Client: The target is a glutaredoxin from Bacteria candidate phyla, possibly a single domain of it.

Target sequence: MADSGKIRVTIYRFTGKQGFFTIPERYCEECDLTIAVTRDVLQELNESRFELVIKPWFLYFWEPLWRGGWHAPIVTINGRIFSQGVVPKKDEIKTALAAAQRALEIISV

Starting binder: GVVREIVRAIERYRRRGYPSPYEYPLYAFLAVLADEGDEEARRVLREAEREKGIRLSDFREEIRDFKAFARREGRSPRELIRRLLRRLA

Backbone model:
Amino acid sequence: MADSGKIRVTIYRFTGKQGFFTIPERYCEECDLTIAVTRDVLQELNESRFELVIKPWFLYFWEPLWRGGWHAPIVTINGRIFSQGVVPKKDEIKTALAAAQRALEIISV
Amino acid sequence: GVVREIVRAIERYRRRGYPSPYEYPLYAFLAVLADEGDEEARRVLREAEREKGIRLSDFREEIRDFKAFARREGRSPRELIRRLLRRLA
Repeated sequence: MADSGKIRVTIYRFTGKQGFFTIPERYCEECDLTIAVTRDVLQELNESRFELVIKPWFLYFWEPLWRGGWHAPIVTINGRIFSQGVVPKKDEIKTALAAAQRALEIISV
Repeated sequence: GVVREIVRAIERYRRRGYPSPYEYPLYAFLAVLADEGDEEARRVLREAEREKGIRLSDFREEIRDFKAFARREGRSPRELIRRLLRRLA
């Protein structure tokens, strides 16, 4: 879809606004923590090459489900499941982003 | 058919809790099918509109994004919905 060379990081959260209803934070503390940790990593990298997209799970669950993901919070990197049902560690996120950057550079040659 | 499978899934999620959070996304599948011209899906949505106030216009963004996703996967929206429903079972 995107024509840019940016790496898209998508987080599917269980909580928050889900169209016509809202799920309180207490039902998935991992969702907010995952968002916070991921934002911290992207800020630390200070990279304009990344795009962070937050999607409501109940409106977009079909995207990760097609890829084998079911347990929010789900983090995808360029459409591939990176983590689900956990709060990923910062070093794991950094390693995955570095791998995605190398893959993008190979394709662009 | 696919519409009947969606209705059965909606009924299953209703039994788990009311209102079930998954009930509303399954109406998005019906909205996609209705937008594609499925008469049974249109009928089910009209009933949902009368009962719950759920309208096709409530899903415009999701319909657009779902159809774009189906195109990228090389599948019709109906086929993609059928396969997704089997993964929900």

How does this 89-residue minibinder sit?

Consultant: It rests on a largely aromatic surface. Binder helix 2 meets target Phe21, Trp57, Phe58, Phe61 and Trp70. Helix 4 runs along target Leu59, Tyr60, Trp62 and Trp66, and helix 5 gathers around target Leu65 and Trp66. All structures and effects here are computer predictions, with no laboratory measurement behind them. Each trial is compared with the reference, the best design so far.

Client: What does Ala28→Val do in helix 2?

Consultant: It is expected to help, and becomes the reference. Alanine has no stable contact, while valine just grazes target Leu59 and Trp62. A little more hydrocarbon may fill space beside these greasy side chains.

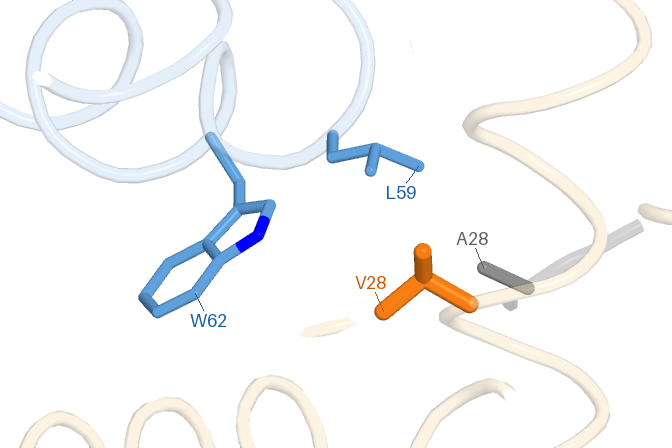
Ala28→Val beside target Leu59 and Trp62, with the old side chain gray, the new one orange and target residues blue. In every panel, a dashed line is a polar contact in that particular model; some don't hold up in repeat predictions, and the text doesn't count them.

Client: What about Asp65→Ser, Phe69→Gln, Leu84→Tyr and Leu88→Ile?

Consultant: That ranks far worse, with no reliable placement of the binder. In the reference, Asp65 hydrogen-bonds to target Tyr60, Phe69 lies against target Trp62 and Trp66, and both leucines touch target Leu65. Any of the four substitutions could be responsible.

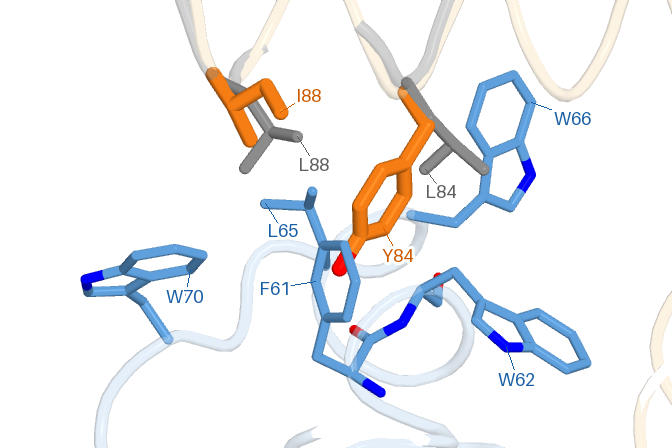
Leu84→Tyr and Leu88→Ile, overlaid on the reference pose near target Phe61, Trp62, Leu65, Trp66 and Trp70.

Client: And Phe69→Lys alone?

Consultant: It is expected to hurt badly, leaving the binding position uncertain. This helix 4 phenylalanine spans target Trp62, Glu63 and Trp66. Lysine could in principle pair with the glutamate, but a flexible, charged chain probably cannot replace a flat ring against two tryptophans.

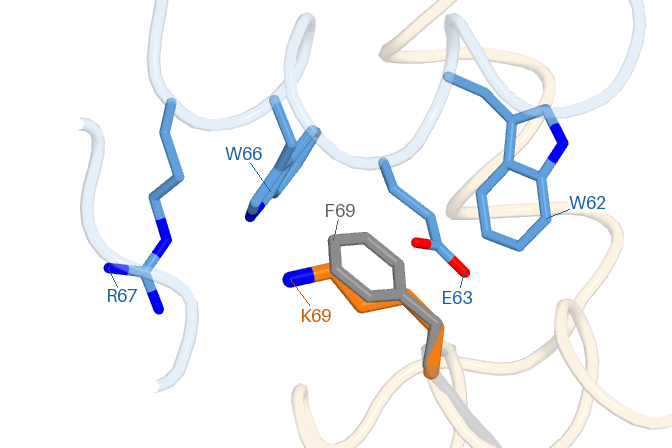
Phe69→Lys with target Trp62, Glu63, Trp66 and Arg67.

Client: How do Pro21→Ile, Asp58→Met, Asp65→Asn and Leu80→Ala fare?

Consultant: They rank better, and all four enter the reference. Ile21 keeps target Phe58 but loses target Phe21. Met58 still touches target Phe20, Asn65 retains the hydrogen bond to target Tyr60, and Ala80 still reaches target Trp66. Nearby, binder Pro25 gains target Trp57 and Trp70, while binder Tyr22 loses some packing. Shedding two charges beside aromatic rings may help, though no substitution is isolated.

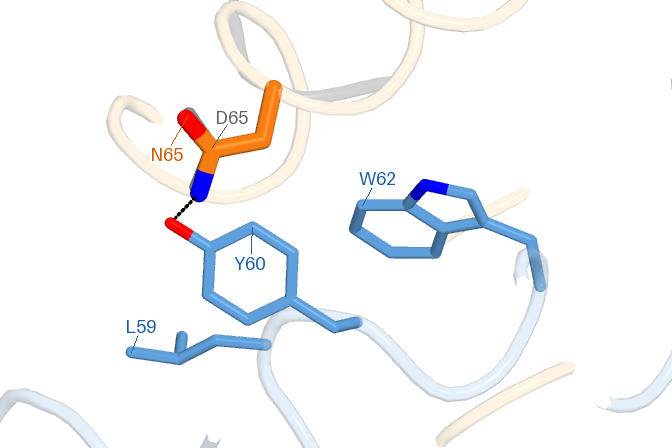
Asp65→Asn near target Leu59, Tyr60 and Trp62, with the old binder overlaid on the new pose.

Client: What happens with Glu62→Lys, Leu84→Gly, Arg87→Asp and Leu88→Met?

Consultant: The design ranks much worse and has no trustworthy pose. In helix 5, Leu84 normally nestles against target Trp62, Leu65 and Trp66, while Arg87 hydrogen-bonds to the backbone of the latter two. Glycine offers no side chain for packing and aspartate cannot donate those bonds, so both are plausible suspects.

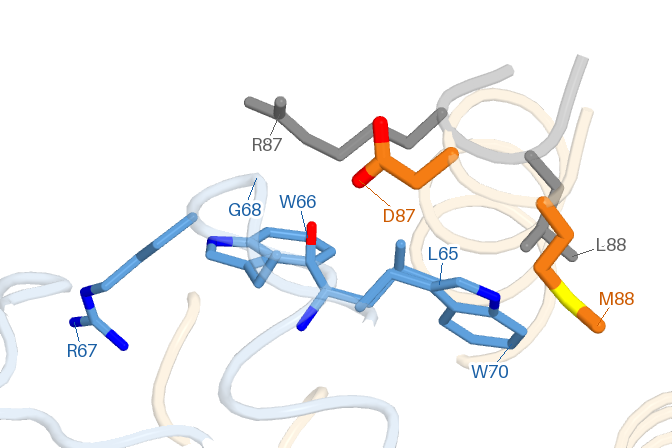
Arg87→Asp and Leu88→Met, overlaid on the reference pose near target Leu65, Trp66, Arg67 and Trp70.

Client: What about Glu62→Asp in helix 4?

Consultant: This is expected to help and is carried forward. Glutamate presses on target Leu59 and Trp62, whereas aspartate only brushes them. Binder Ile21 and Tyr22 gain target Phe21 and Phe14 respectively, but binder Met58 loses target Phe20 and Asn65 loses target Tyr60. A shorter acid may be easier to accommodate here, though the contacts give no clear explanation.

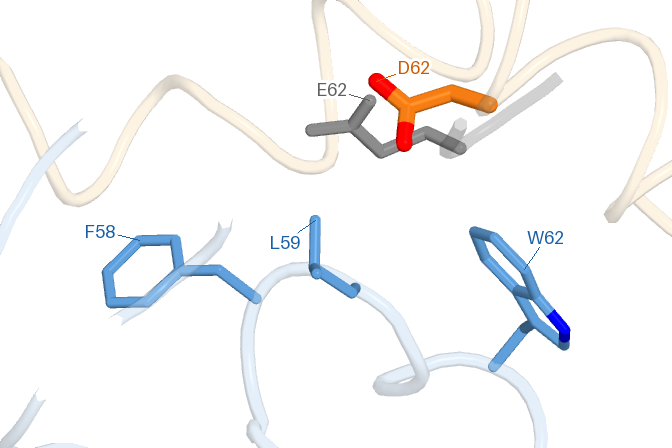
Glu62→Asp beside target Phe58, Leu59 and Trp62.

Client: And Phe66→Tyr, Phe69→Val, Glu73→Leu and Leu88→Gln?

Consultant: Together they are expected to hurt severely, and no dependable complex emerges. Valine removes the ring at 69, and leucine cannot make Glu73's hydrogen bond to target Trp66. Polar groups also arrive where Phe66 meets target Trp62 and where Leu88 meets target Leu65 and Trp70. The blame cannot be divided.

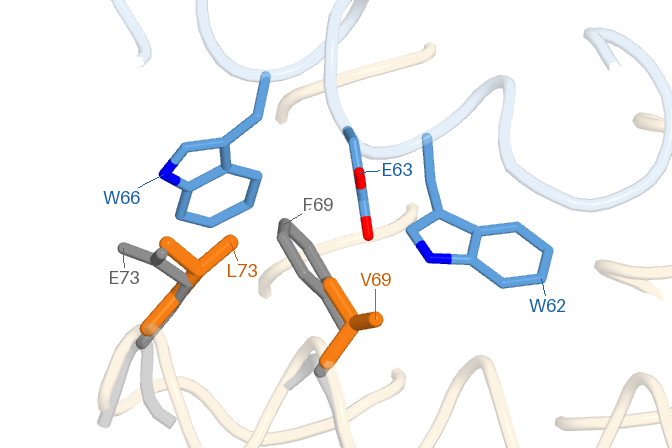
Phe69→Val and Glu73→Leu, overlaid on the reference pose near target Trp62, Glu63 and Trp66.

Client: How about Val28→Tyr, Asp62→Glu, Asn65→Asp and Arg83→His?

Consultant: These rank worse, so the reference stands. Tyr28 keeps valine's current contact with target Phe61 and adds a hydrogen bond to target Trp62. Glu62 and Asp65 both reach target Tyr60, and His83 stays on target Trp66. However, binder Glu73 loses its hydrogen bond to that tryptophan, and binder Phe69 loses target Glu63. New contacts do not guarantee a better prediction.

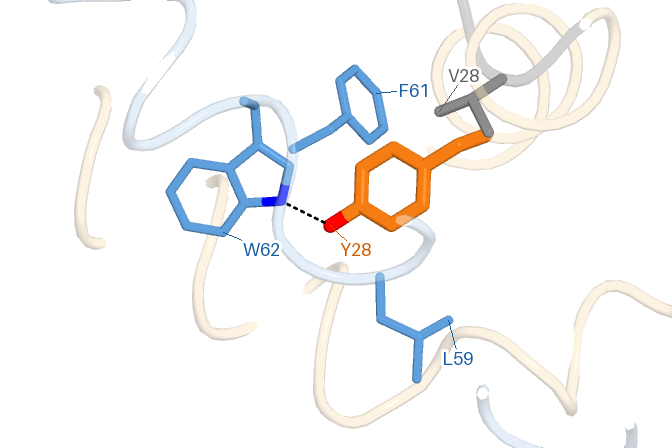
Val28→Tyr with target Leu59, Phe61 and Trp62.

Client: What does Lys52→Glu do?

Consultant: It ranks about the same and is not kept. Neither side chain at this helix 3 position has a lasting target contact, which probably explains why reversing the charge matters so little.

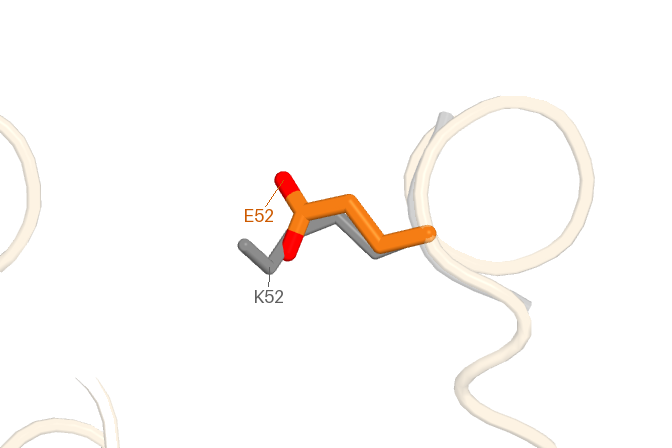
Lys52→Glu, with no target residue close enough to be drawn.

Client: What about Tyr22→Phe, Pro25→Arg, Asn65→Gln and Phe69→Glu?

Consultant: This set ranks far worse, and its docking is unresolved. Arginine puts a charge where Pro25 sits among target Trp57, Phe61 and Trp70. Glutamate replaces the ring at 69 and could repel target Glu63. That fits the result with lysine there, although the other substitutions may contribute.

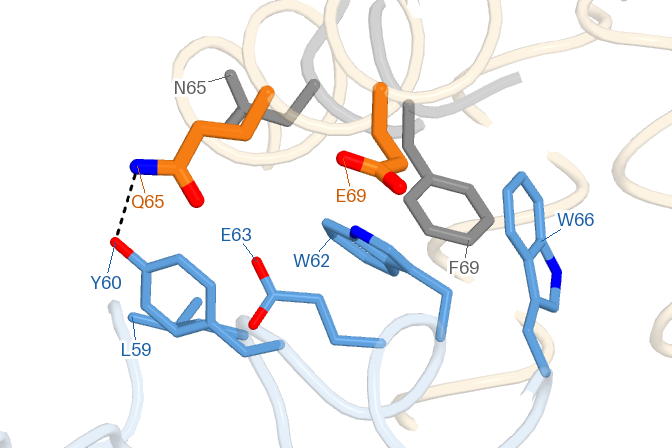
Phe69→Glu and Asn65→Gln near target Tyr60, Trp62, Glu63 and Trp66.

Client: And Tyr24→Leu in helix 2?

Consultant: It is expected to hurt, and is set aside. Leucine keeps tyrosine's contact with target Phe58 and adds target Phe21, while binder Ile21 gains target Ile23 and binder Met58 regains target Phe20. These gains do not account for the decline.

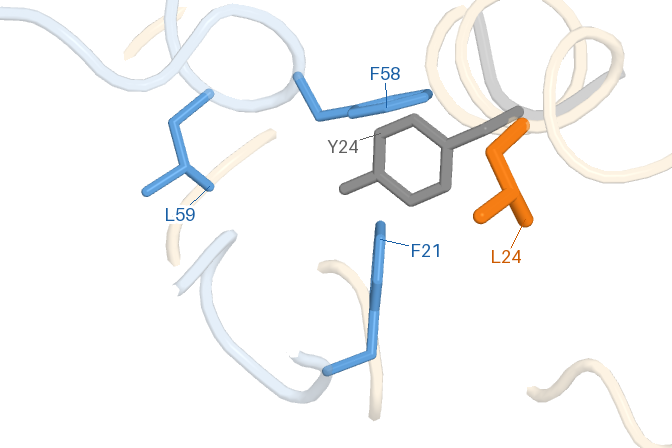
Tyr24→Leu beside target Phe21, Phe58 and Leu59.

Client: What if Tyr24→Leu comes with Ile6→Ala, Pro25→Met and Arg78→Glu?

Consultant: That combination ranks better and becomes the reference. Leu24 now touches target Phe20, Phe21 and Phe58. Met25 keeps proline's partners, target Trp57, Phe61 and Trp70, and its flexible chain may fit those rings more closely. Binder Ile21, Tyr22 and Val28 gain target Phe14, Trp57 and Phe58 respectively, though Tyr22 gives up that Phe14. Positions 6 and 78 stay off the interface. Leucine's effect appears to depend on its companions, but which one matters is unresolved.

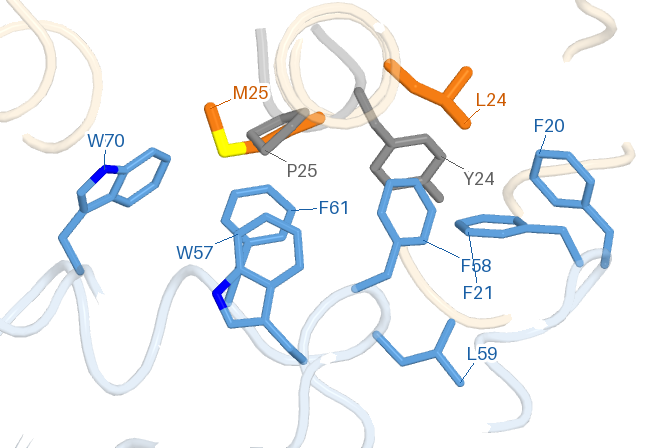
Pro25→Met and Tyr24→Leu among target Phe20, Phe21, Trp57, Phe58, Phe61 and Trp70.

Client: How do Met25→Tyr, Glu61→Gln, Phe66→Met and Arg83→Phe compare?

Consultant: They rank much worse, with no convincing bound arrangement. A rigid tyrosine may crowd the rings surrounding Met25, and methionine at 66 removes an aromatic partner for target Trp62. Glu61 on target Leu59 and Arg83 on target Trp66 change too, so the cause stays open.

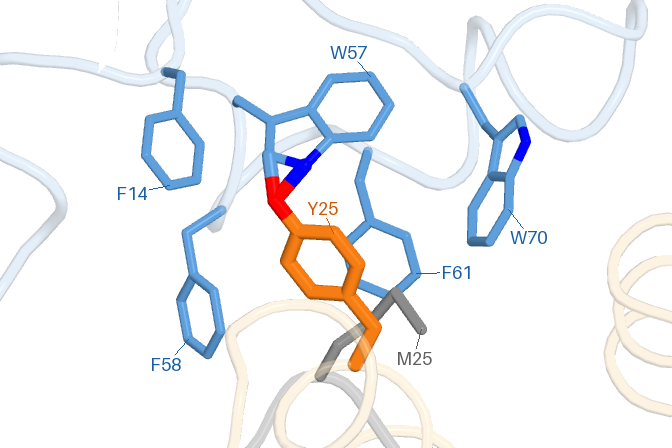
Met25→Tyr with target Phe14, Trp57, Phe58, Phe61 and Trp70.

Client: What about Phe66→Val by itself?

Consultant: It is expected to hurt greatly, even though valine still touches target Trp62. Binder Asn65 loses the hydrogen bonds it makes in the current reference, to target Tyr60 and the backbone of target Leu59. Binder Leu24 also loses target Phe20. The larger ring probably helps seat helix 4 so that its neighbor can form those bonds.

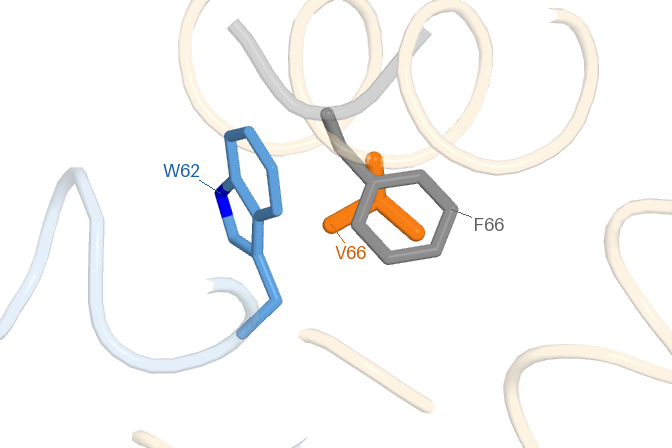
Phe66→Val against target Trp62.

Client: And Ile21→Phe, Tyr22→Gln, Val28→Thr and Glu73→Met?

Consultant: The result ranks worse. The new phenylalanine keeps all of isoleucine's partners, but Gln22 lets go of target Trp57 and Trp70, and Thr28 loses target Phe58. Met73 touches target Trp66 without glutamate's hydrogen bond. Thinner aromatic packing and that missing bond may both contribute.

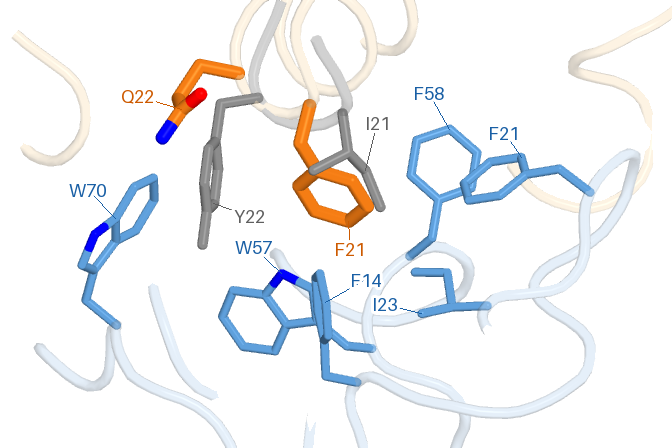
Ile21→Phe and Tyr22→Gln near target Phe14, Phe21, Ile23, Trp57, Phe58 and Trp70.

Client: What about Ile21→Asn, Leu24→Phe, Phe59→Arg and Arg87→Lys?

Consultant: These are expected to hurt substantially. Asn21 loses target Phe21, Ile23 and Trp57, and Phe24 retains only target Phe58. Arg59 shifts from that ring to target Phe20, while Lys87 drops arginine's backbone hydrogen bonds to target Leu65 and Trp66. Both ends of the interface seem to loosen.

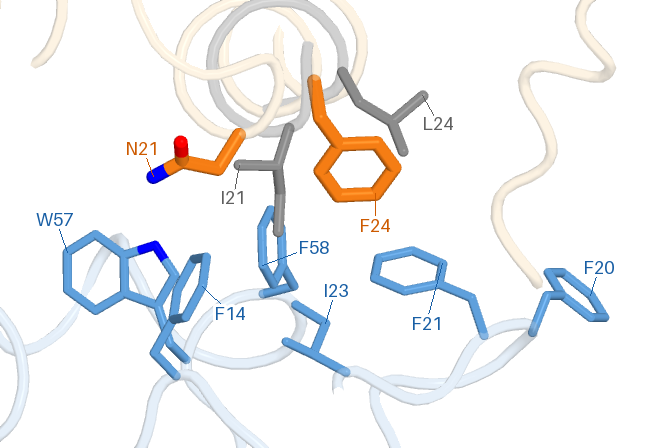
Ile21→Asn and Leu24→Phe near target Phe14, Phe20, Phe21, Ile23, Trp57 and Phe58.

Client: Which design comes out best overall?

Consultant: The reference established when Met25 arrives. It ranks far better than the start, with a confidently predicted interface. It carries Ile6→Ala, Pro21→Ile, Tyr24→Leu, Pro25→Met, Ala28→Val, Asp58→Met, Glu62→Asp, Asp65→Asn, Arg78→Glu and Leu80→Ala.

Final binder: GVVREAVRAIERYRRRGYPSIYELMLYVFLAVLADEGDEEARRVLREAEREKGIRLSMFREDIRNFKAFARREGRSPEEAIRRLLRRLA

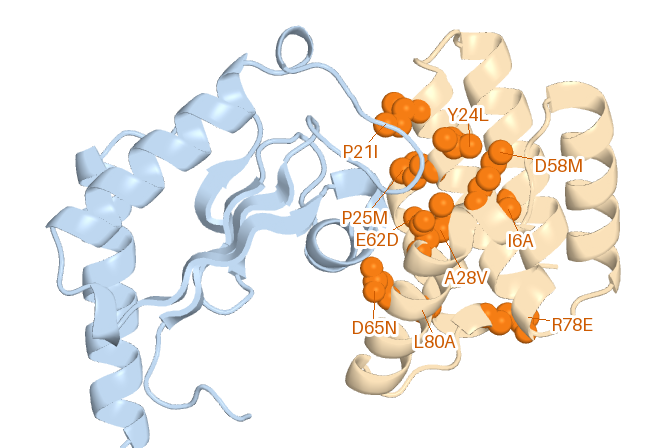
The whole final complex, with the target pale blue, the binder pale orange and side chains that differ from the start as orange spheres.

Client: So what does this target want from a binder?

Consultant: The predictions favor broad hydrophobic coverage, edged with hydrogen bonds. In binder helix 2, that means nonpolar Ile21, Leu24, Met25 and Val28 plus aromatic Tyr22 against the rings around target Trp57 and Phe58, with Leu24 favored only in combination. In helix 4, single substitutions support phenylalanine at 66 and 69, facing target Trp62 and, for 69, Trp66, along with the shorter acid at 62.

Grouped substitutions give weaker support for binder Leu84 and Leu88 around target Leu65, and for hydrogen bonds from binder Asn65 to target Tyr60, Glu73 to target Trp66, and Arg87 to the target backbone. The predictions argue against shrinking position 66, putting a charge at 69 and, less certainly, placing polar side chains along the packed face of helix 2.